The target was a DUF1799 domain-containing protein from an uncultured Megasphaera species, possibly one domain of the full protein.

Target sequence: MTDVWEWAVTKADYCQTCQDLGQDDDCASCEFHPPTLDRLNYTAYEVWARSQTQWRYSTIGGMGGSAPIPTGLDYAGVFAMAKSLDIDLAPGDVQKIQLLERYELKRIRELIDNAK

Starting minibinder, 63 residues: SNYEEERKLNIMVHIQSLIKQIIIKMAALAAADDDDDDDAEEIKKEIKKLIAKLIFNIRLLQQ

Here is the predicted structure of the unmutated complex.
């Protein structure tokens, strides 16, 4: 599950670059081919992906100005999205979404620190 | 098939990653010293590349 998220945020551009260079005949055997999503994680990952519009943002001041920074998912919005998709979220699915949230917040913090 | 749905989900995650990166770069541009045109121009070039990728992924999702 986290390998699929990591691919989507770091490596997805490689497939786009290969297509731009006319190398798409080899995409099926490409070493950067997206990892397969485990069936047991599909519900959690689908709700995670479709809830990416539900991030809360807060302004964090620093040297040189302020920026809106994601602080966490709005879980009321996450549950509303699951309901609209007719998906019953189990506690294990929620725990998997919370894991992805922690990893994404860490990634965003690192991006902010490197941009300063 | 499941592969097409997984691809759409991954595009959605990628789009939001690009939006977060653009927001961060725009804040860095606003904080850049206006007397150092080279730093500001490099940030502008990076933002333009991110926006182009964002538009491309939005179009993929709409197919």
């Amino acid at each position: 599950m986290t390998d699929v998220w990591e691919w989507a945020v770091t490596k997805a551009d490689y497939c786009q670059t290969c297509q731009d260079l006319g190398q798409d005949d080899d995409c099926a055997s490409c070493e950067f081919h997206p990892p397969t999503l485990d069936r047991l994680n599909y519900t959690a990952y689908e709700v995670w992906a479709r809830s990416q519009t539900q991030w809360r943002y807060s302004t964090i001041g620093g040297m040189g100005g302020s920026a809106p920074i994601p602080t966490g998912l709005d879980y009321a919005g996450v549950f509303a999205m699951a309901k609209s998709l007719d998906i019953d979220l189990a506690p294990g699915d929620v725990q998997k979404i919370q894991l992805l949230e922690r990893y994404e917040l860490k990634r965003i913090r690192e991006l902010i620190d490197n941009a300063k | 098939s499941n592969y097409e749905e997984e691809r759409k989900l991954n595009i959605m995650v990628h789009i939001q990653s690009l939006i977060k990166q653009i927001i961060i770069k725009m804040a860095a541009l606003a904080a850049a010293d206006d007397d150092d045109d080279d730093d500001a121009e490099e940030i502008k070039k990076e933002i333009k590349k991110l926006i182009a990728k964002l538009i491309f992924n939005i179009r993929l999702l709409q197919q």

The site was mostly helical. The binder's first helix ran from target Tyr42, Tyr45 and Arg50, past target Ala8 and Val9, to target Trp55, Ile108, Leu111 and Ile112. Its second helix met target Asp13 and Gln16. All structures and binding effects described here were computed, not measured. Each variant placed mutations in the baseline, the best binder up to that point.

## Variant 1

Gln16→Thr, Lys20→Leu and Lys53→Asn spanned both helices. Binder Gln16 had rested on target Gln52. Lys20 had lain against target Trp55, Pro70 and Ile108 while pairing with Glu104, and Lys53 had paired with target Asp13. Predicted affinity was far lower, and no reliable pose emerged. Losing both salt bridges may have contributed.

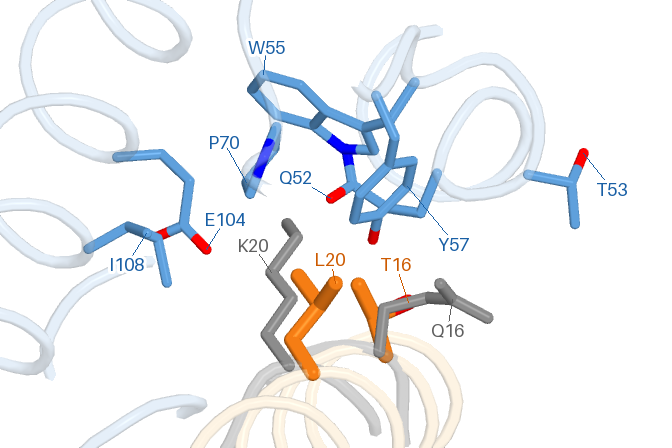
Lys20→Leu and Gln16→Thr, with old side chains gray, new ones orange, and target residues including Gln52, Trp55 and Glu104 blue. In every panel, a dashed line is a polar contact in that particular model; a bond that most other predictions lack is treated as absent in the text.

## Variant 2

Leu9→Phe, Asn10→Trp and His14→Tyr introduced large rings. Leu9 had nestled among target Tyr42, Tyr45, Glu46, Ala49 and Arg50, while Asn10 had hydrogen-bonded to target Tyr45, and His14 to target Asp13 and the Ala8 backbone. The calculation strongly disfavored the set and could not place the binder confidently. The rings may have crowded a closely fitted surface.

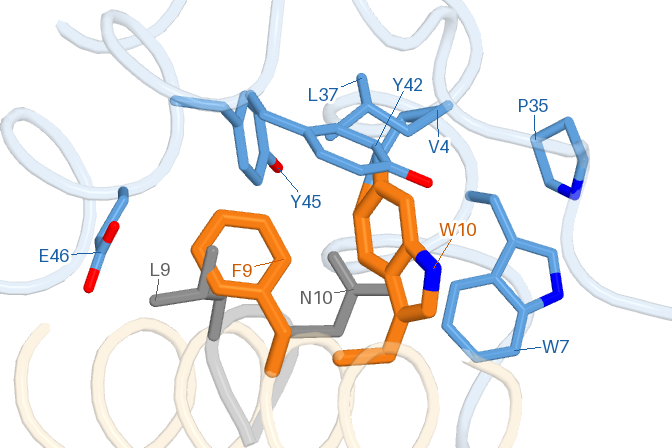
Asn10→Trp and Leu9→Phe beside target Trp7, Tyr42 and Tyr45.

## Variant 3

Leu9→Gln put an amide beside the target's tyrosines, and Ala27→Phe enlarged a residue that had grazed target Ala67. Computed binding went down sharply, leaving the pose uncertain. Burying a polar group at position 9 or adding bulk at 27 could each have been costly.

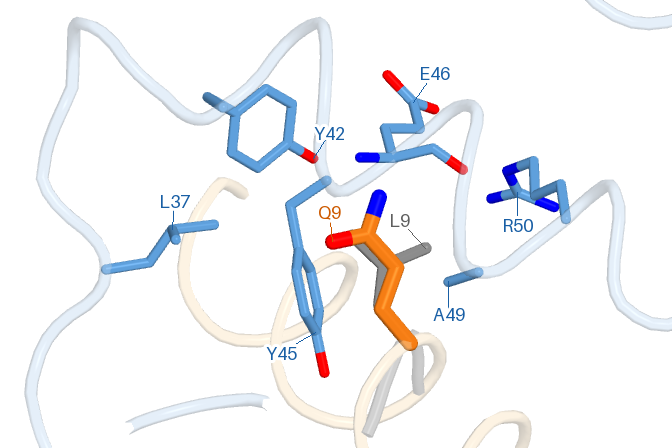
Leu9→Gln among target Tyr42, Tyr45 and Ala49.

## Variant 4

Glu5→Val removed the salt-bridge partner of target Arg50, while Leu9→Trp and His14→Trp enlarged residues touching target Tyr45 and Ala12, respectively. This variant came out far behind in the prediction. Without a trustworthy pose, crowding and the lost charge pair were only plausible explanations.

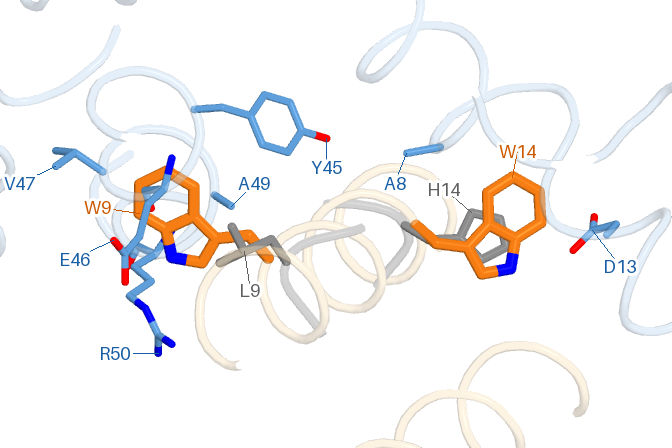
Leu9→Trp and His14→Trp with target Ala8, Asp13, Tyr45 and Arg50.

## Variant 5

Glu5→Leu and Lys20→Val replaced the partners of target Arg50 and Glu104, and Val13→Tyr changed a residue seated on target Ala8 and Ala49. The combination was predicted to be very harmful, with no dependable pose. Two salt bridges became impossible, and tyrosine may have been too large for the valine's seat.

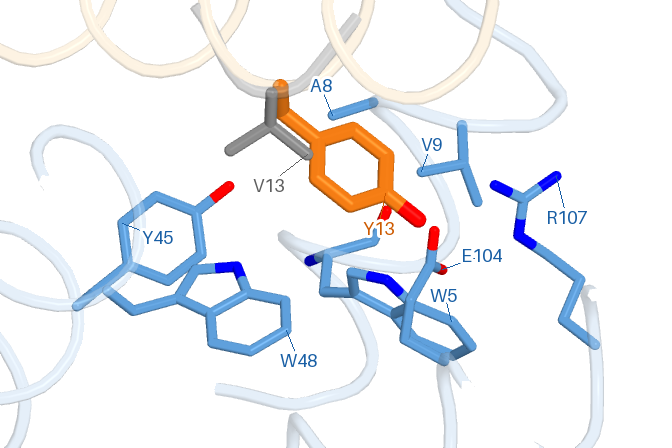
Val13→Tyr near target Ala8, Tyr45 and Trp48.

## Variant 6

Leu9→Lys brought charge to the target's tyrosine patch. Gln16→Ser shortened the neighbor of target Gln52, and Leu60→Glu altered a faint contact with the target's own Gln16. Predicted affinity was much lower, and the binder's position was unresolved. Lysine's charge may have been poorly accommodated where leucine had packed.

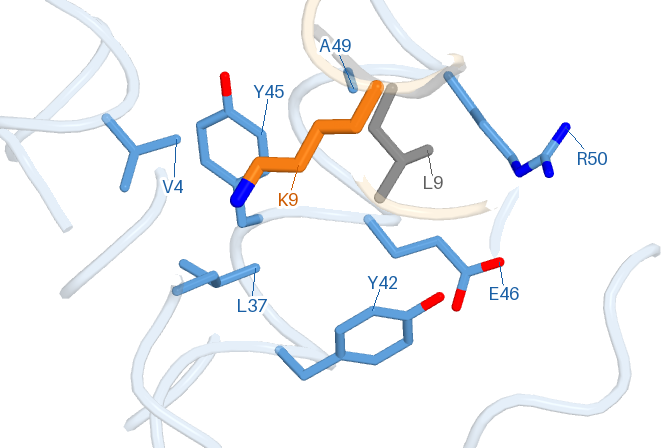
Leu9→Lys with target Tyr42, Tyr45, Glu46 and Arg50.

## Variant 7

Leu9→Gln returned alongside Asn10→Gly and Ala31→His. Asn10 had touched target Trp7, Ala8 and Tyr45, whereas Ala31 had scarcely reached target Gly64. The calculation heavily disfavored this set and settled on no convincing pose. Besides removing a hydrogen-bonding side chain, glycine may have loosened the helix.

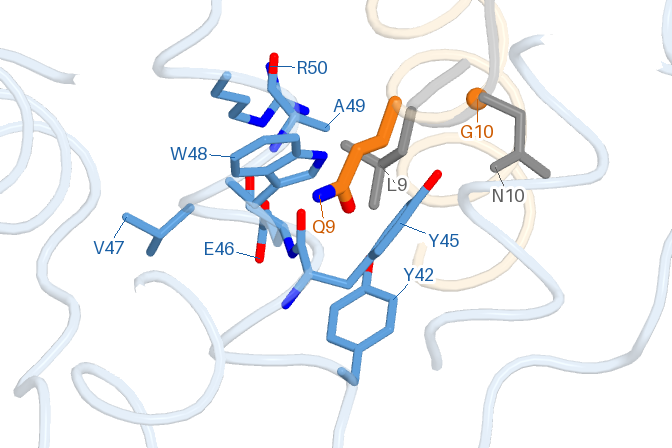
Leu9→Gln and Asn10→Gly near target Tyr42, Tyr45 and Ala49.

## Variant 8

Leu9→Met and Asn10→Leu changed two neighbors of target Tyr45, one packed against it and one hydrogen-bonded to it. Computed binding went down steeply, with no reliable pose. Methionine preserved hydrophobicity, suggesting that leucine's shape, asparagine's hydrogen bond or both mattered.

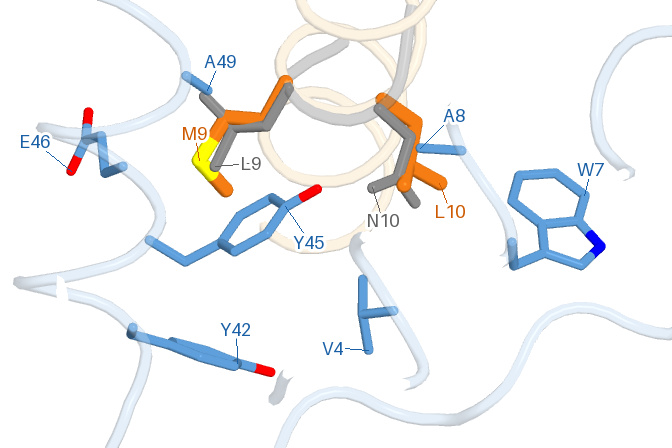
Leu9→Met and Asn10→Leu beside target Trp7, Ala8 and Tyr45.

## Variant 9

Lys53→Asn and Phe56→Arg altered the second helix, where Lys53 had paired with target Asp13 and Phe56 had leaned on target Gln16. The pair was predicted to be helpful and entered the baseline.

Asn53 hydrogen-bonded to target Asp13. Arg56 still lay against target Gln16, bonded to its backbone and formed a salt bridge with target Asp20. A long, positive side chain probably suited this acidic edge better than a phenyl ring. The result also made Lys53→Asn a less likely culprit in variant 1.

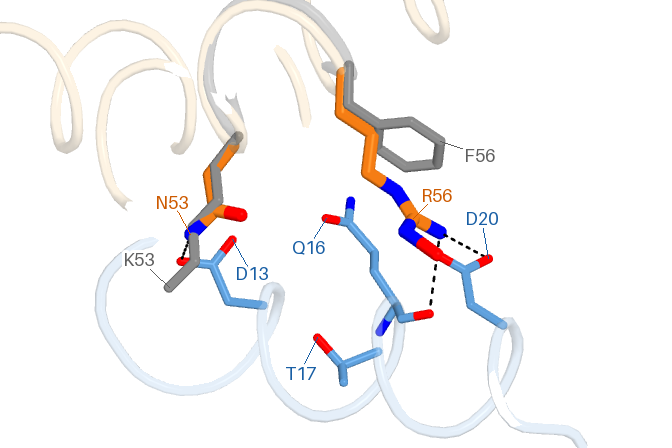
Phe56→Arg and Lys53→Asn facing target Asp13, Gln16 and Asp20.

## Variant 10

Glu6→Asp and Asn10→Met changed residues touching target Leu37, Tyr42, Trp7 and Tyr45. Ile24→Arg replaced a residue set against target Ile108, Leu111 and Ile112, and Asn57→Phe removed a hydrogen-bond partner of target Gln16. The variant came out far behind in the prediction and lacked a credible pose. Charge on a hydrophobic patch and lost hydrogen bonds were both possible causes.

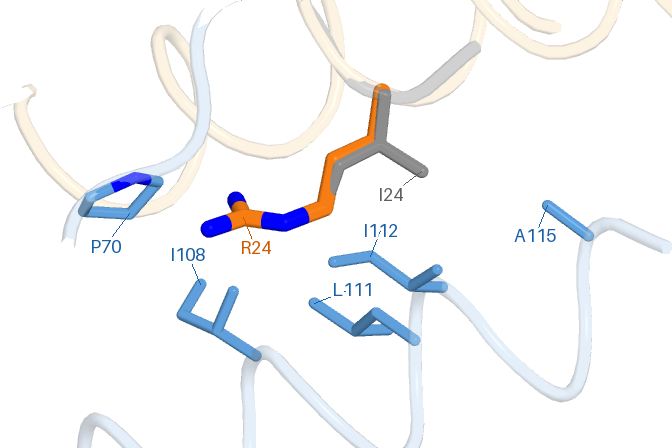
Ile24→Arg against target Ile108, Leu111 and Ile112.

## Variant 11

Met12→Leu, Ala27→Tyr and Asn53→His altered, respectively, packing against target Arg50, a glancing contact with target Ala67 and a hydrogen bond to target Asp13. Predicted affinity was far lower. No firm pose explained why, though a large ring at position 27 had also featured in variant 3.

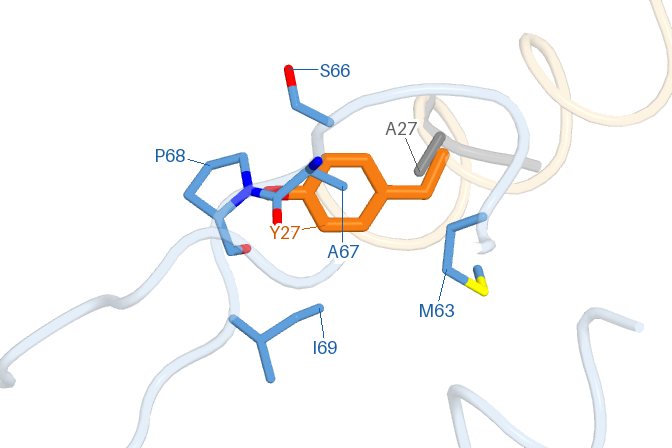
Ala27→Tyr near target Met63, Ala67 and Pro68.

## Variant 12

Gln16→Ala, Gln21→Arg, Ala31→Gly and Asp39→Lys came together. Binder Gln16 had touched target Gln52, and Gln21 had brushed target Val9, Arg107 and Leu111. The other two had no persistent contact in this baseline. The calculation favored the variant, and all four mutations were carried forward.

Arg21 formed a salt bridge with target Asp13, while Ala16 still touched target Gln52. Gly31 and Lys39 only grazed target Gly64 and Lys116, and binder Glu6 gained a hydrogen bond to the target's Leu37 backbone. The new charge pair was a plausible contributor, but was not tested alone.

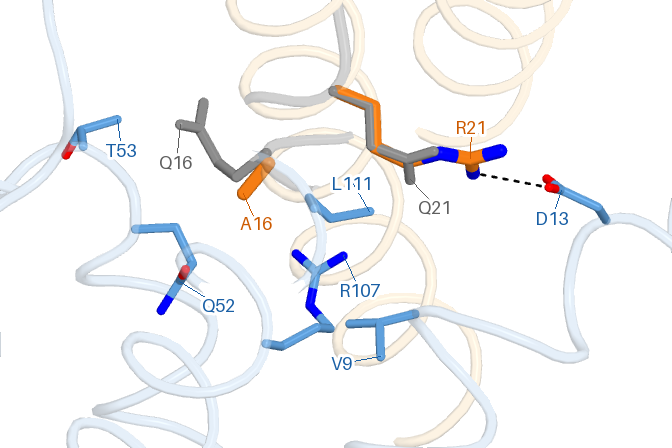
Gln21→Arg and Gln16→Ala with target Val9, Asp13 and Gln52.

## Variant 13

His14→Met, Ser17→Asp and Leu18→Asn changed the middle of the first helix. His14 had touched target Ala12 and hydrogen-bonded to Asp13, which binder Leu18 barely reached. Ser17 had touched target Val9 and hydrogen-bonded to Arg107. Computed binding went up, making this the baseline.

Met14 spread across target Ala8, Ala12 and Asp13, Asp17 formed a salt bridge with target Arg107, and Asn18 hydrogen-bonded to target Asp13. Binder Arg21 traded its salt bridge for a hydrogen bond to the target's Val9 backbone and contact with Leu111. Together, these gains apparently outweighed two like-charge approaches: binder Asp17 near target Asp13, and binder Arg21 near target Arg107.

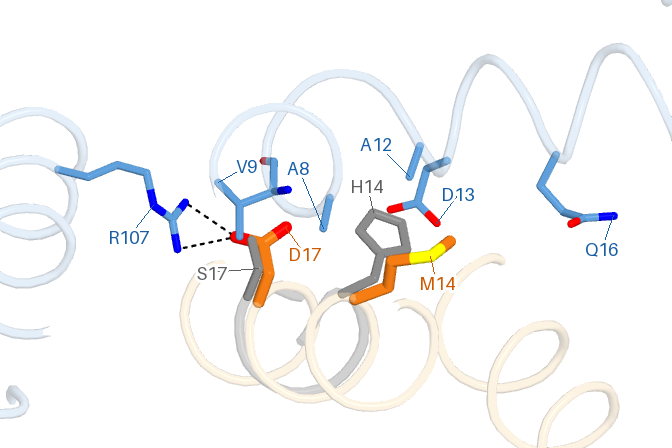
His14→Met and Ser17→Asp beside target Ala8, Ala12, Asp13 and Arg107.

## Variant 14

Leu9→Ser and Val13→Ile changed residues packed against target Tyr45 and Ala49. Lys20→Glu reversed the charge facing target Glu104, and Lys39→Gln altered a marginal contact with target Lys116. The set was predicted to be highly harmful, and its pose was unreliable. Lost packing at position 9 and repulsion at 20 were reasonable suspects.

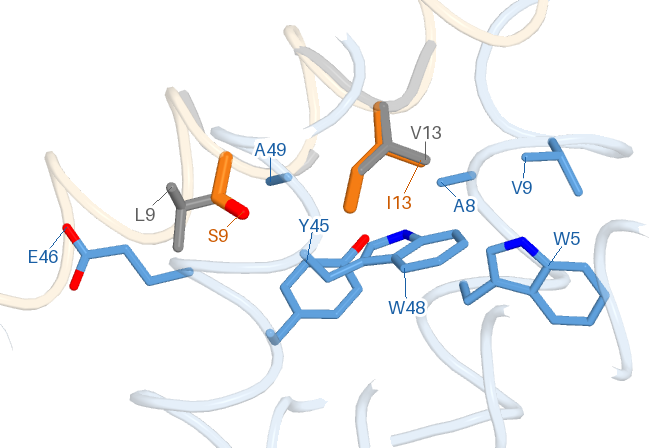
Leu9→Ser and Val13→Ile near target Ala8, Tyr45 and Ala49.

## Variant 15

Glu41→Lys, Glu42→Lys and Ile51→Thr changed second-helix residues with no lasting target contact. Predicted affinity was essentially unchanged, so the baseline stayed. The replacements also made no regular contact, probably explaining why even two charge reversals were tolerated.

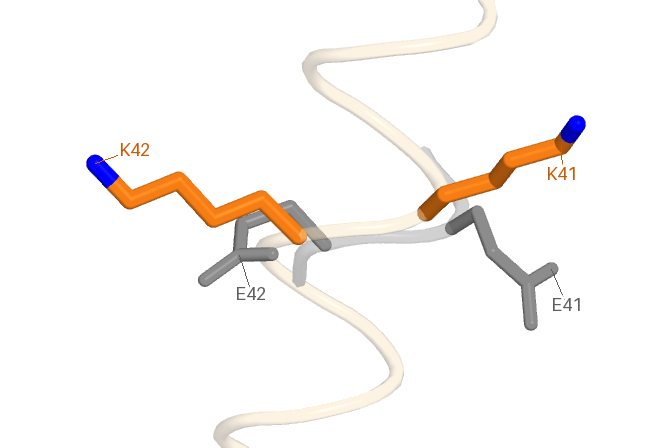
Glu41→Lys and Glu42→Lys, with no target residue near enough to draw.

## Variant 16

Asp17→Glu lengthened the partner of target Arg107, and Asn18→Asp charged the partner of target Asp13. Arg21→His changed a residue touching target Val9 and Leu111, while Ala27→Leu enlarged one now resting on target Met63. The calculation strongly disfavored the variant, giving no secure pose. Another acid beside target Asp13, together with the loss of arginine's positive charge, may have made the region repulsive.

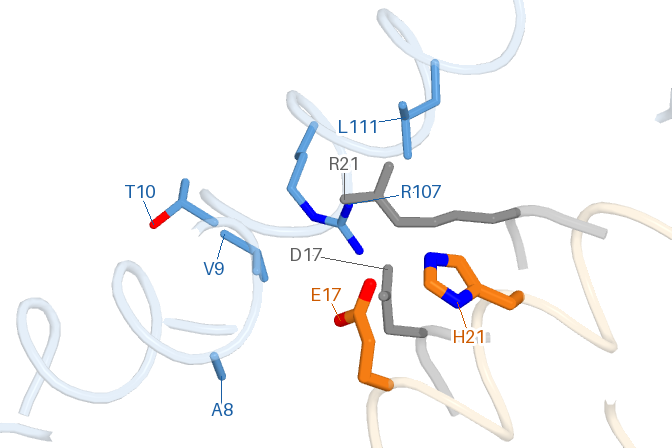
Asp17→Glu and Arg21→His with target Val9, Arg107 and Leu111.

## Variant 17

Ala32→Ile in the loop joined Glu42→Lys and Ile55→Lys in the second helix. None of the old residues had consistently touched the target. The mutations were predicted to be harmless but brought no clear gain, and were not kept. The new side chains stayed off the interface. Binder Ala28 gained contact with target Ala115, and binder Lys39 bonded to the target's Lys116 backbone, apparently to little effect.

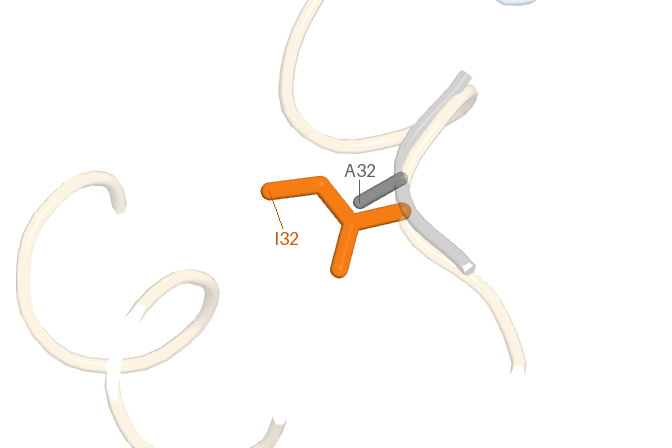
Ala32→Ile, with no target residue within drawing range.

## Variant 18

Asp17→Ser removed the charge facing target Arg107, and Ile24→Arg again changed the residue on the target's Ile108 patch. Arg56→Ser shortened a residue by now bridging target Asp13 and Asp20, and Asn57→Ala removed a hydrogen bond to that same Asp13. Computed binding went far down, with no well-defined pose. Losing polar links while disturbing hydrophobic packing probably cost too much.

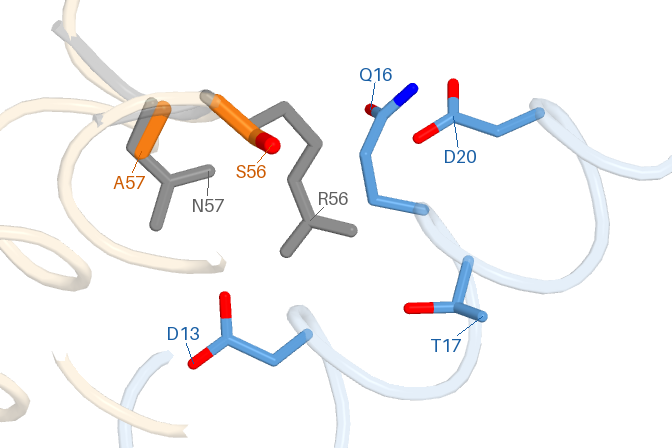
Arg56→Ser and Asn57→Ala facing target Asp13, Gln16, Thr17 and Asp20.

## Variant 19

Lys20→Arg changed a residue touching target Gln52, Trp55, Glu104 and Ile108. Ile24→Thr altered the neighboring hydrophobic contact, and Ala28→Tyr enlarged a residue that had skimmed target Met63 and Ala115. The variant came out far behind in the prediction and could not be placed reliably. Since position 20 stayed positive, altered shape, weaker packing or crowding seemed likelier causes than charge.

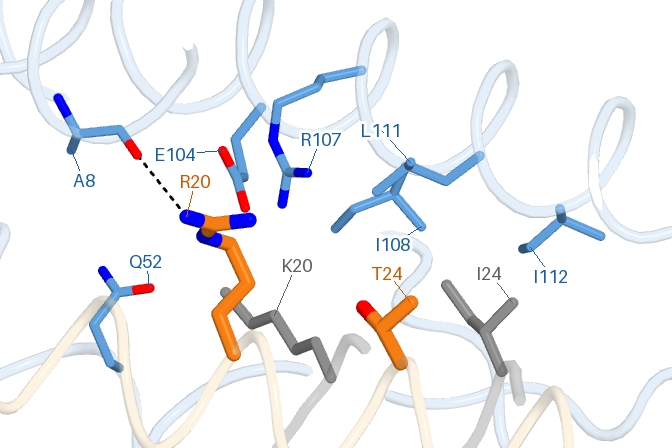
Lys20→Arg and Ile24→Thr near target Gln52, Glu104, Ile108 and Ile112.

## The resulting design

Variant 13 was the overall best, with far higher predicted affinity than the start and a confidently modelled interface. It combined the mutations of variants 9, 12 and 13.

Final sequence: SNYEEERKLNIMVMIADNIKRIIIKMAALAGADDDDDDKAEEIKKEIKKLIANLIRNIRLLQQ

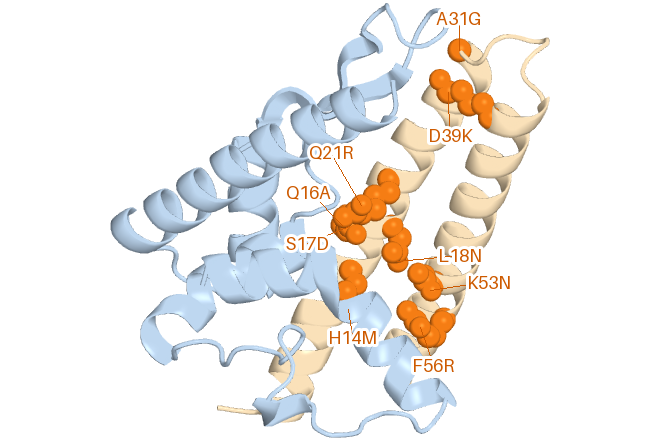
The final complex, with the target pale blue, the binder pale orange and side chains that differ from the start as orange spheres.

## What the predictions favored

The predictions favored a first helix with closely fitted hydrophobic side chains: Leu9 and Val13 against target Tyr45 and Ala49, Met14 over target Ala8 and Ala12, and Ile24 against target Ile108, Leu111 and Ile112. Matched polar groups flanked them. Acids at binder positions 5 and 17 met target Arg50 and Arg107, Asn10 bonded to target Tyr45, and Lys20 lay along target Trp55 to pair with Glu104.

At the target's acidic edge, the calculation preferred hydrogen-bond donors and a far-reaching positive charge. Binder Asn18, Asn53 and Asn57 surrounded target Asp13, while binder Arg56 spanned target Asp13 and Asp20.

Every variant that replaced binder Leu9, Asn10, Lys20 or Ile24 was strongly disfavored, as was every one that changed Glu5 or Val13 or enlarged Ala27 or Ala28. These mutations always came in groups, so no single residue was shown to be indispensable. Changes away from the interface made little predicted difference. Overall, the predictions favored refining the contacts around target Asp13, Asp20 and Arg107 while keeping extra bulk, polarity and charge out of the hydrophobic seats.